The starting design was an antibody Fv modelled against 50S ribosomal protein L21e, with both chains resting on a surface of strands and neighbouring loops.

Target sequence: MIGLSRLIKEYEVGEKVAIKIDPSVHKRRPHRRYQGKIGTIVEKRGRAYVVEISVGRRKVRKIICGREHIRGVS

Starting design: VH: EVKLEESGGGLVQPGGSMKLSCAASGFPVSDYTFDWVRQSPEKGLEWVAEIKSKSKGGAIHYAESVKGRFTVSRDDSKSSVYLQMNSLRAEDTGIYYCSGGNFLYWGQGTLVTVSA VL: QVVLTQSPGIMSASPGEKVTITCSASSSVKEVYWFQQKPGTSPKLWIYSTSILRSGVPARFRGSGSGTSYSLTISRMEAEDAATYYCQQRDKSPITFGGGTKLEIK

Numbering runs sequentially along each chain, and binder residues are marked heavy or light. Heavy T33, S53 and N102 all hydrogen-bonded to target E12, while heavy Y32 and L104 lay against target V13, the leucine also reaching target V42. Light Y48 and S55 met target E52. Salt bridges joined heavy D31 to target K44, heavy K56 to target E15, and light E31 to target K16.

All structures and binding outcomes here were computed, not measured. Each design was built from and compared with the reference, the best design up to that point.

The first design carried heavy K56R, and predicted affinity held about level. The CDR-H2 arginine kept the lysine's salt bridge to target E15 and added one to target E12, but heavy D31 lost its bridge to target K44. Gain and loss may have cancelled, and the starting design remained the reference.

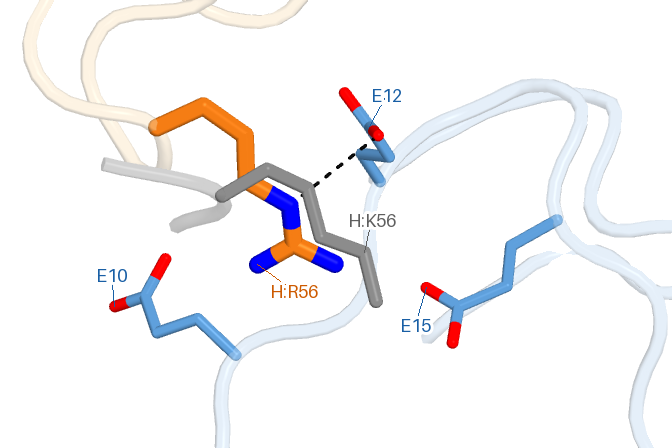
Heavy K56R near target E10, E12 and E15, with the old side chain in gray, the new one in orange and target residues in blue. Only one of the repeated predictions is pictured each time, with dashes for its possible hydrogen bonds; the discussion ignores those that don't recur across predictions.

Heavy G101L and Y105W, both in CDR-H3, came out far behind in the prediction. The glycine had only grazed target V13 and G14, and the tyrosine had hydrogen-bonded to the backbone of target V42. The new complex could not be modelled reliably, so crowding by the larger side chains is only a possible explanation.

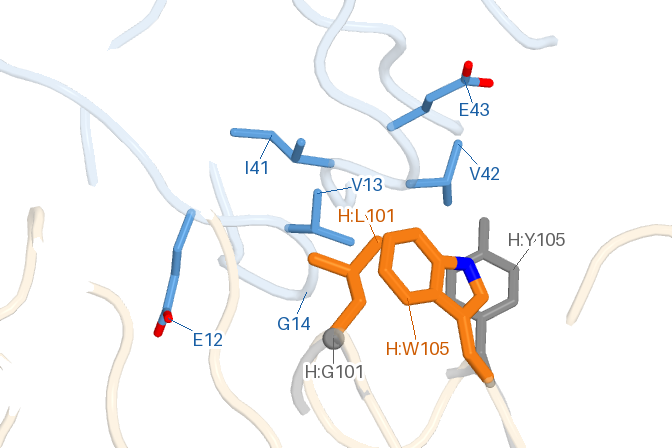
Heavy G101L and Y105W overlaid on the reference pose, near target V13, G14 and V42.

With light S49Y and S55K in CDR-L2, predicted affinity was essentially unchanged. Light Y49 lay against target K16, which the serine had only brushed, and hydrogen-bonded to its backbone and to target T40. Light K55 reached target V60 but gave up the backbone hydrogen bond to target E52. The light E31 salt bridge also disappeared, perhaps helping to offset the gains. Neither substitution was kept.

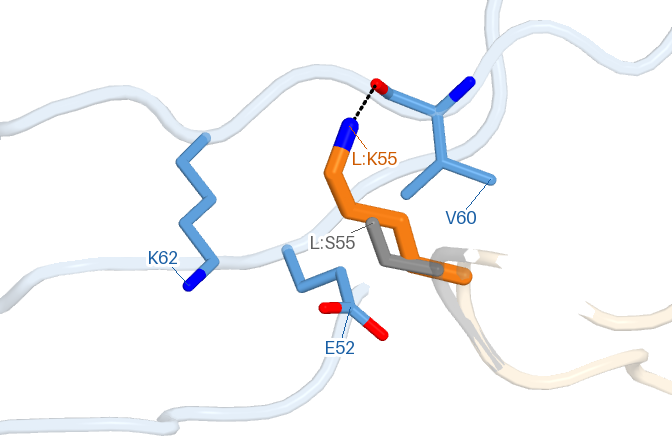
Light S55K beside target E52, V60 and K62.

Heavy Y32R, in CDR-H1, made predicted affinity fall. The tyrosine had rested on target V13, and no dependable placement emerged for the arginine design. A flexible, charged side chain was probably a poorer partner for valine than an aromatic ring.

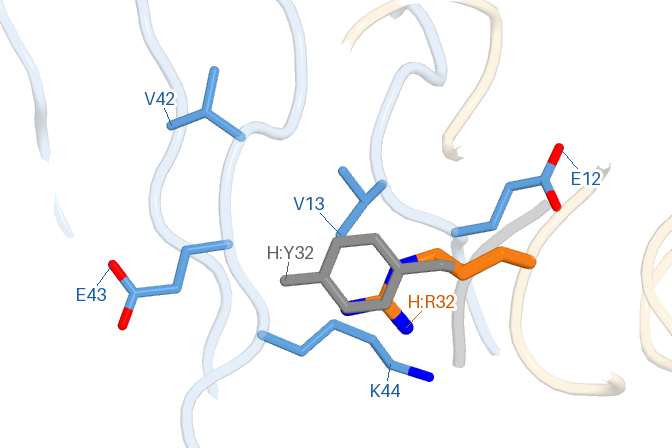
Heavy Y32R with target V13, V42 and K44.

Light I52D, S55Y and S93L together came out ahead in the prediction and became the reference. In CDR-L2, light Y55 preserved the backbone hydrogen bond to target E52 and extended the packing to target V60 and K62. Light D52, like the isoleucine, made only glancing contact, and light 93 in CDR-L3 had no consistent partner before or after. Light R54 gained a salt bridge to target E52 as light E31 lost its own. The ring's broader coverage is a plausible cause, though no substitution was tested alone.

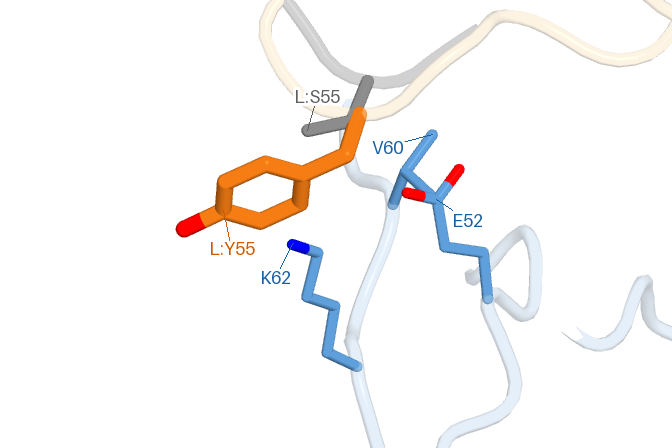
Light S55Y beside target E52, V60 and K62.

Predicted affinity fell when heavy S55A was combined with light R54Y and Y55N. The CDR-H2 alanine settled against target E10, which the serine had skimmed. Light Y54 touched target T40 and replaced the salt bridge to target E52 with a hydrogen bond. Light N55 hydrogen-bonded to target E52 and S54 but no longer reached target K62, and heavy D31 lost its bridge. The new polar contacts apparently did not repay these losses, and the reference stood.

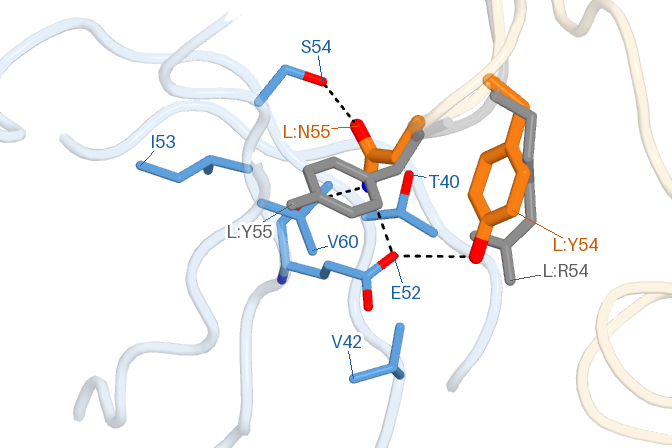
Light Y55N and R54Y near target T40, E52, S54 and V60, with the old binder overlaid on the new pose.

A design with heavy G101Y alone landed far behind in the prediction. It gave no trustworthy structure from which to read contacts. The glycine beside target V13 and G14 may have left little room for a ring, or allowed a CDR-H3 backbone shape that other residues adopt poorly.

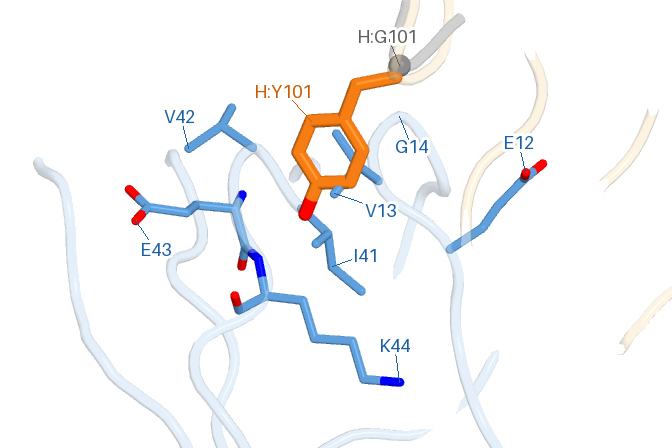
Heavy G101Y overlaid on the reference pose, among target V13, G14, I41 and V42.

For heavy S53A and L104A with light Y55D, predicted affinity fell sharply. The substitutions removed a hydroxyl that had bonded to target E12, shortened the leucine lying on target V13 and V42, and put an acid where a ring had covered target E52, V60 and K62. Each could have hurt, but the binder's placement was uncertain and their effects could not be separated.

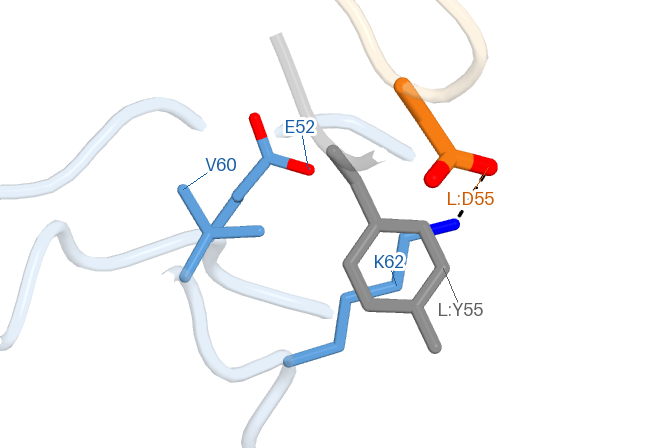
Light Y55D beside target E52, V60 and K62.

With light D52M, predicted affinity rose, and this design became the reference. The aspartate had hardly engaged target K16 and S54, whereas methionine lay against target I38 and G39. A long, nonpolar side chain probably suited this strand surface better than a short, charged one. The salt bridge from light E31 to target K16 also returned.

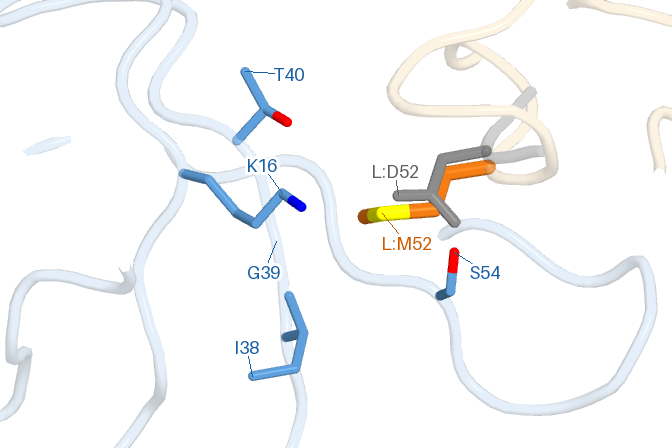
Light D52M with target K16, I38, G39 and S54.

Heavy G101Q came out far behind the reference in the prediction. Again the complex could not be placed with confidence. Since a flexible polar side chain fared like the aromatic one, the problem beside target V13 and G14 was more likely size or backbone geometry than polarity.

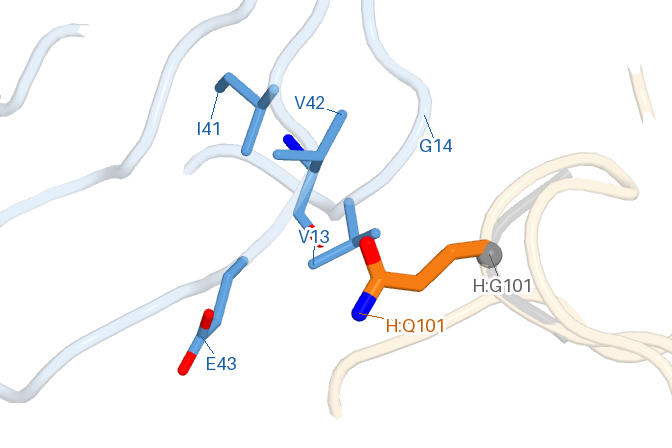
Heavy G101Q overlaid on the reference pose, near target V13, G14 and V42.

Pairing heavy T33K in CDR-H1 with heavy K56N in CDR-H2 made predicted affinity fall. The new lysine touched target E12 without forming a salt bridge, and the threonine's hydrogen bond was gone. The asparagine did hydrogen-bond to target E12, but the bridge to target E15 was lost. Moving the positive charge seems to have left it without a partner, and the pair was dropped.

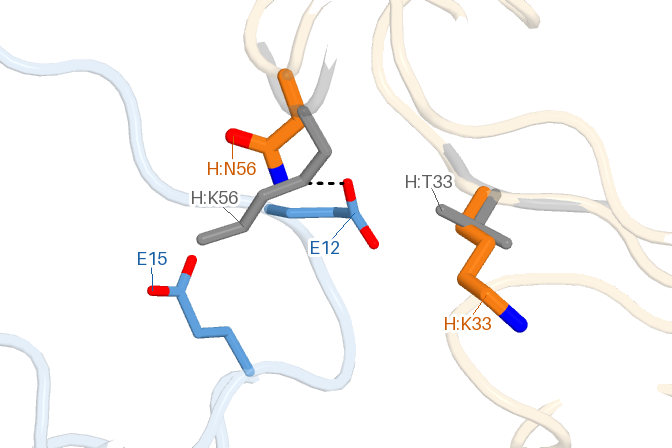
Heavy K56N and T33K with target E12 and E15.

Heavy D31R with light S49E finished far behind in the prediction. Both formed salt bridges, the CDR-H1 arginine with target E10 and the CDR-L2 glutamate with target K16. However, the arginine put a positive charge near target K44, formerly the aspartate's partner. Light E31 lost its bridge to target K16, and light M52 and L53 lost contact with target G39 and R58, respectively. Repulsion and displaced contacts may have outweighed the new pairings.

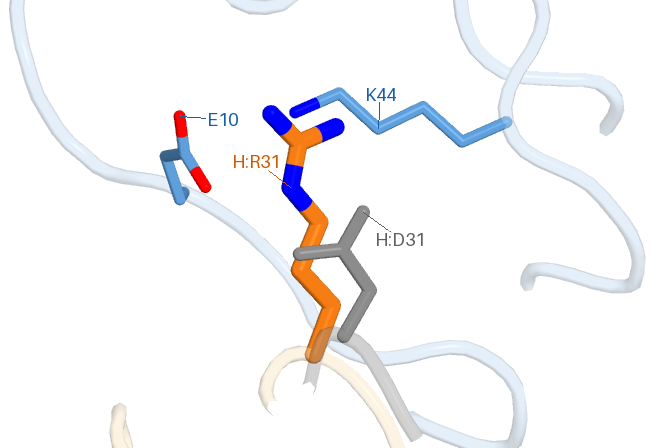
Heavy D31R with target E10 and K44.

Heavy N102R with light S49Y came out ahead in the prediction, and both entered the reference. In CDR-H3, arginine traded the asparagine's hydrogen bonds to target E12 and V13 for a salt bridge to target E12 and packing against target E12 and G14. Light Y49 again covered target K16 and hydrogen-bonded to target T40, while the light E31 bridge was lost. Heavy D31 and light K30 gained hydrogen bonds to the backbone of target V13 and S74, respectively. The tyrosine's earlier appearance in a level design hints that the arginine mattered, but the other residues differed then, so the credit stays shared.

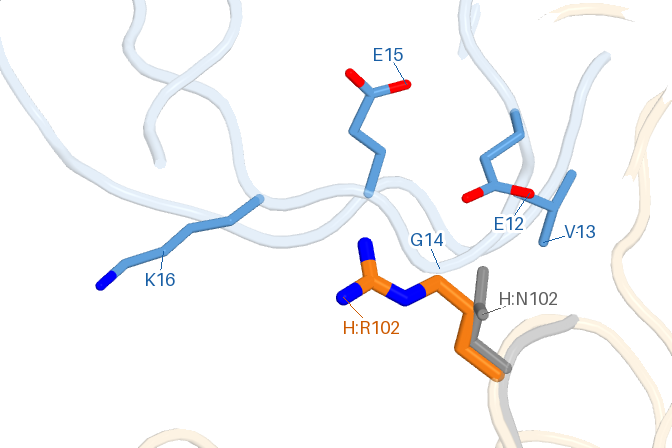
Heavy N102R with target residues E12 through K16.

After light Y49R, predicted affinity fell steeply. The tyrosine had engaged both target K16 and T40, and its replacement yielded no reliable complex. Losing the ring while bringing a positive charge toward the lysine is a likely explanation.

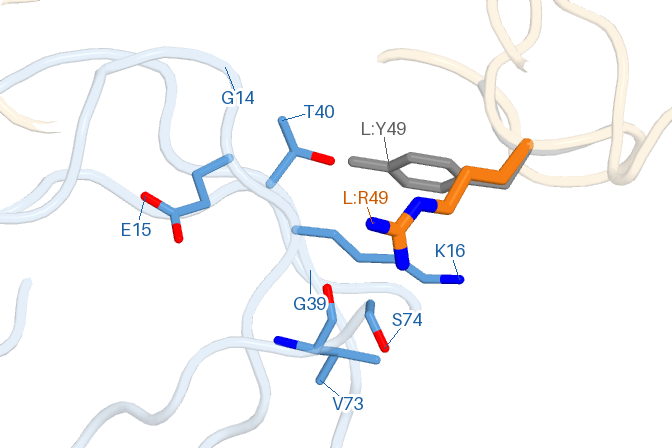
Light Y49R overlaid on the reference pose, near target K16, G39 and T40.

The combination of heavy L104E, heavy Y105Q and light R54G came out far behind in the prediction. The leucine had rested on target V42 and the tyrosine had bonded to its backbone, while the arginine by then only skimmed target E52. The new arrangement was uncertain. A charge against valine could have been costly, though this design did not isolate it.

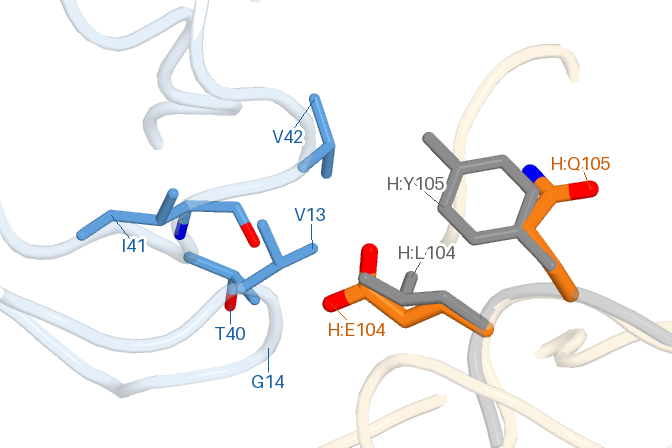
Heavy L104E and Y105Q overlaid on the reference pose, near target V13, T40 and V42.

Heavy Y32R was tried again on the updated reference, and predicted affinity fell a long way. The tyrosine had still been lying on target V13, and the arginine design once more had no convincing placement. Changes elsewhere had apparently not made this contact dispensable.

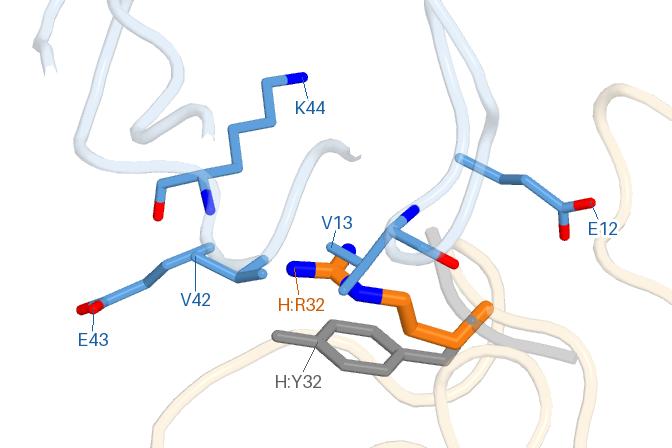
Heavy Y32R overlaid on the reference pose, near target V13, V42 and K44.

The best design overall carried heavy N102R and light S49Y, I52M, S55Y and S93L. It came out far ahead of the start in the prediction, with a confidently modelled interface.

Final design: VH: EVKLEESGGGLVQPGGSMKLSCAASGFPVSDYTFDWVRQSPEKGLEWVAEIKSKSKGGAIHYAESVKGRFTVSRDDSKSSVYLQMNSLRAEDTGIYYCSGGRFLYWGQGTLVTVSA VL: QVVLTQSPGIMSASPGEKVTITCSASSSVKEVYWFQQKPGTSPKLWIYYTSMLRYGVPARFRGSGSGTSYSLTISRMEAEDAATYYCQQRDKLPITFGGGTKLEIK

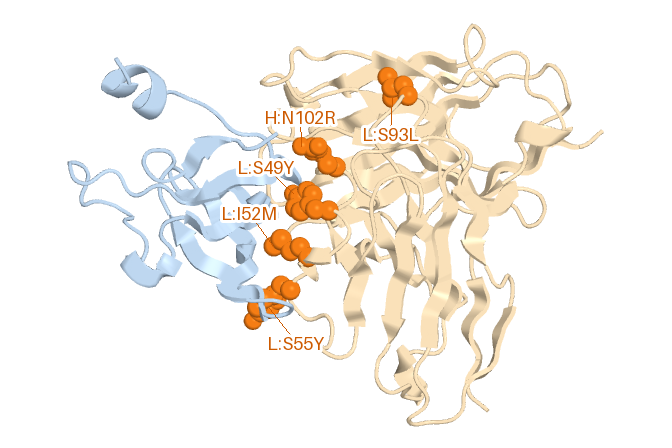
The final complex, with the target in pale blue, the binder in pale orange and side chains that differ from the start as orange spheres.

On the heavy chain, the predictions favored hydrogen-bond donors and positive charges around target E12 and E15, supplied by heavy T33, S53, K56 and R102, and an acid at heavy 31 facing target K44. Around target V13 and V42, they favored an aromatic ring at heavy 32, a hydrophobic side chain at heavy 104, tyrosine bonding to the target backbone from heavy 105, and glycine at heavy 101.

On the light chain, they favored tyrosines at light 49, against target K16 and T40, and at light 55, across target E52, V60 and K62. Methionine was preferred to aspartate at light 52, although its modelled partners shifted to target E52, I53 and S54 in the final complex. Light L93 had no evident role. Single substitutions supported the choices at heavy 32 and 101 and light 49 and 52, while the rest relied on contacts and combined changes.

The predictions argued against bulk at heavy 101, arginine at heavy 32 or light 49, and new polar contacts gained at the expense of existing packing and salt bridges.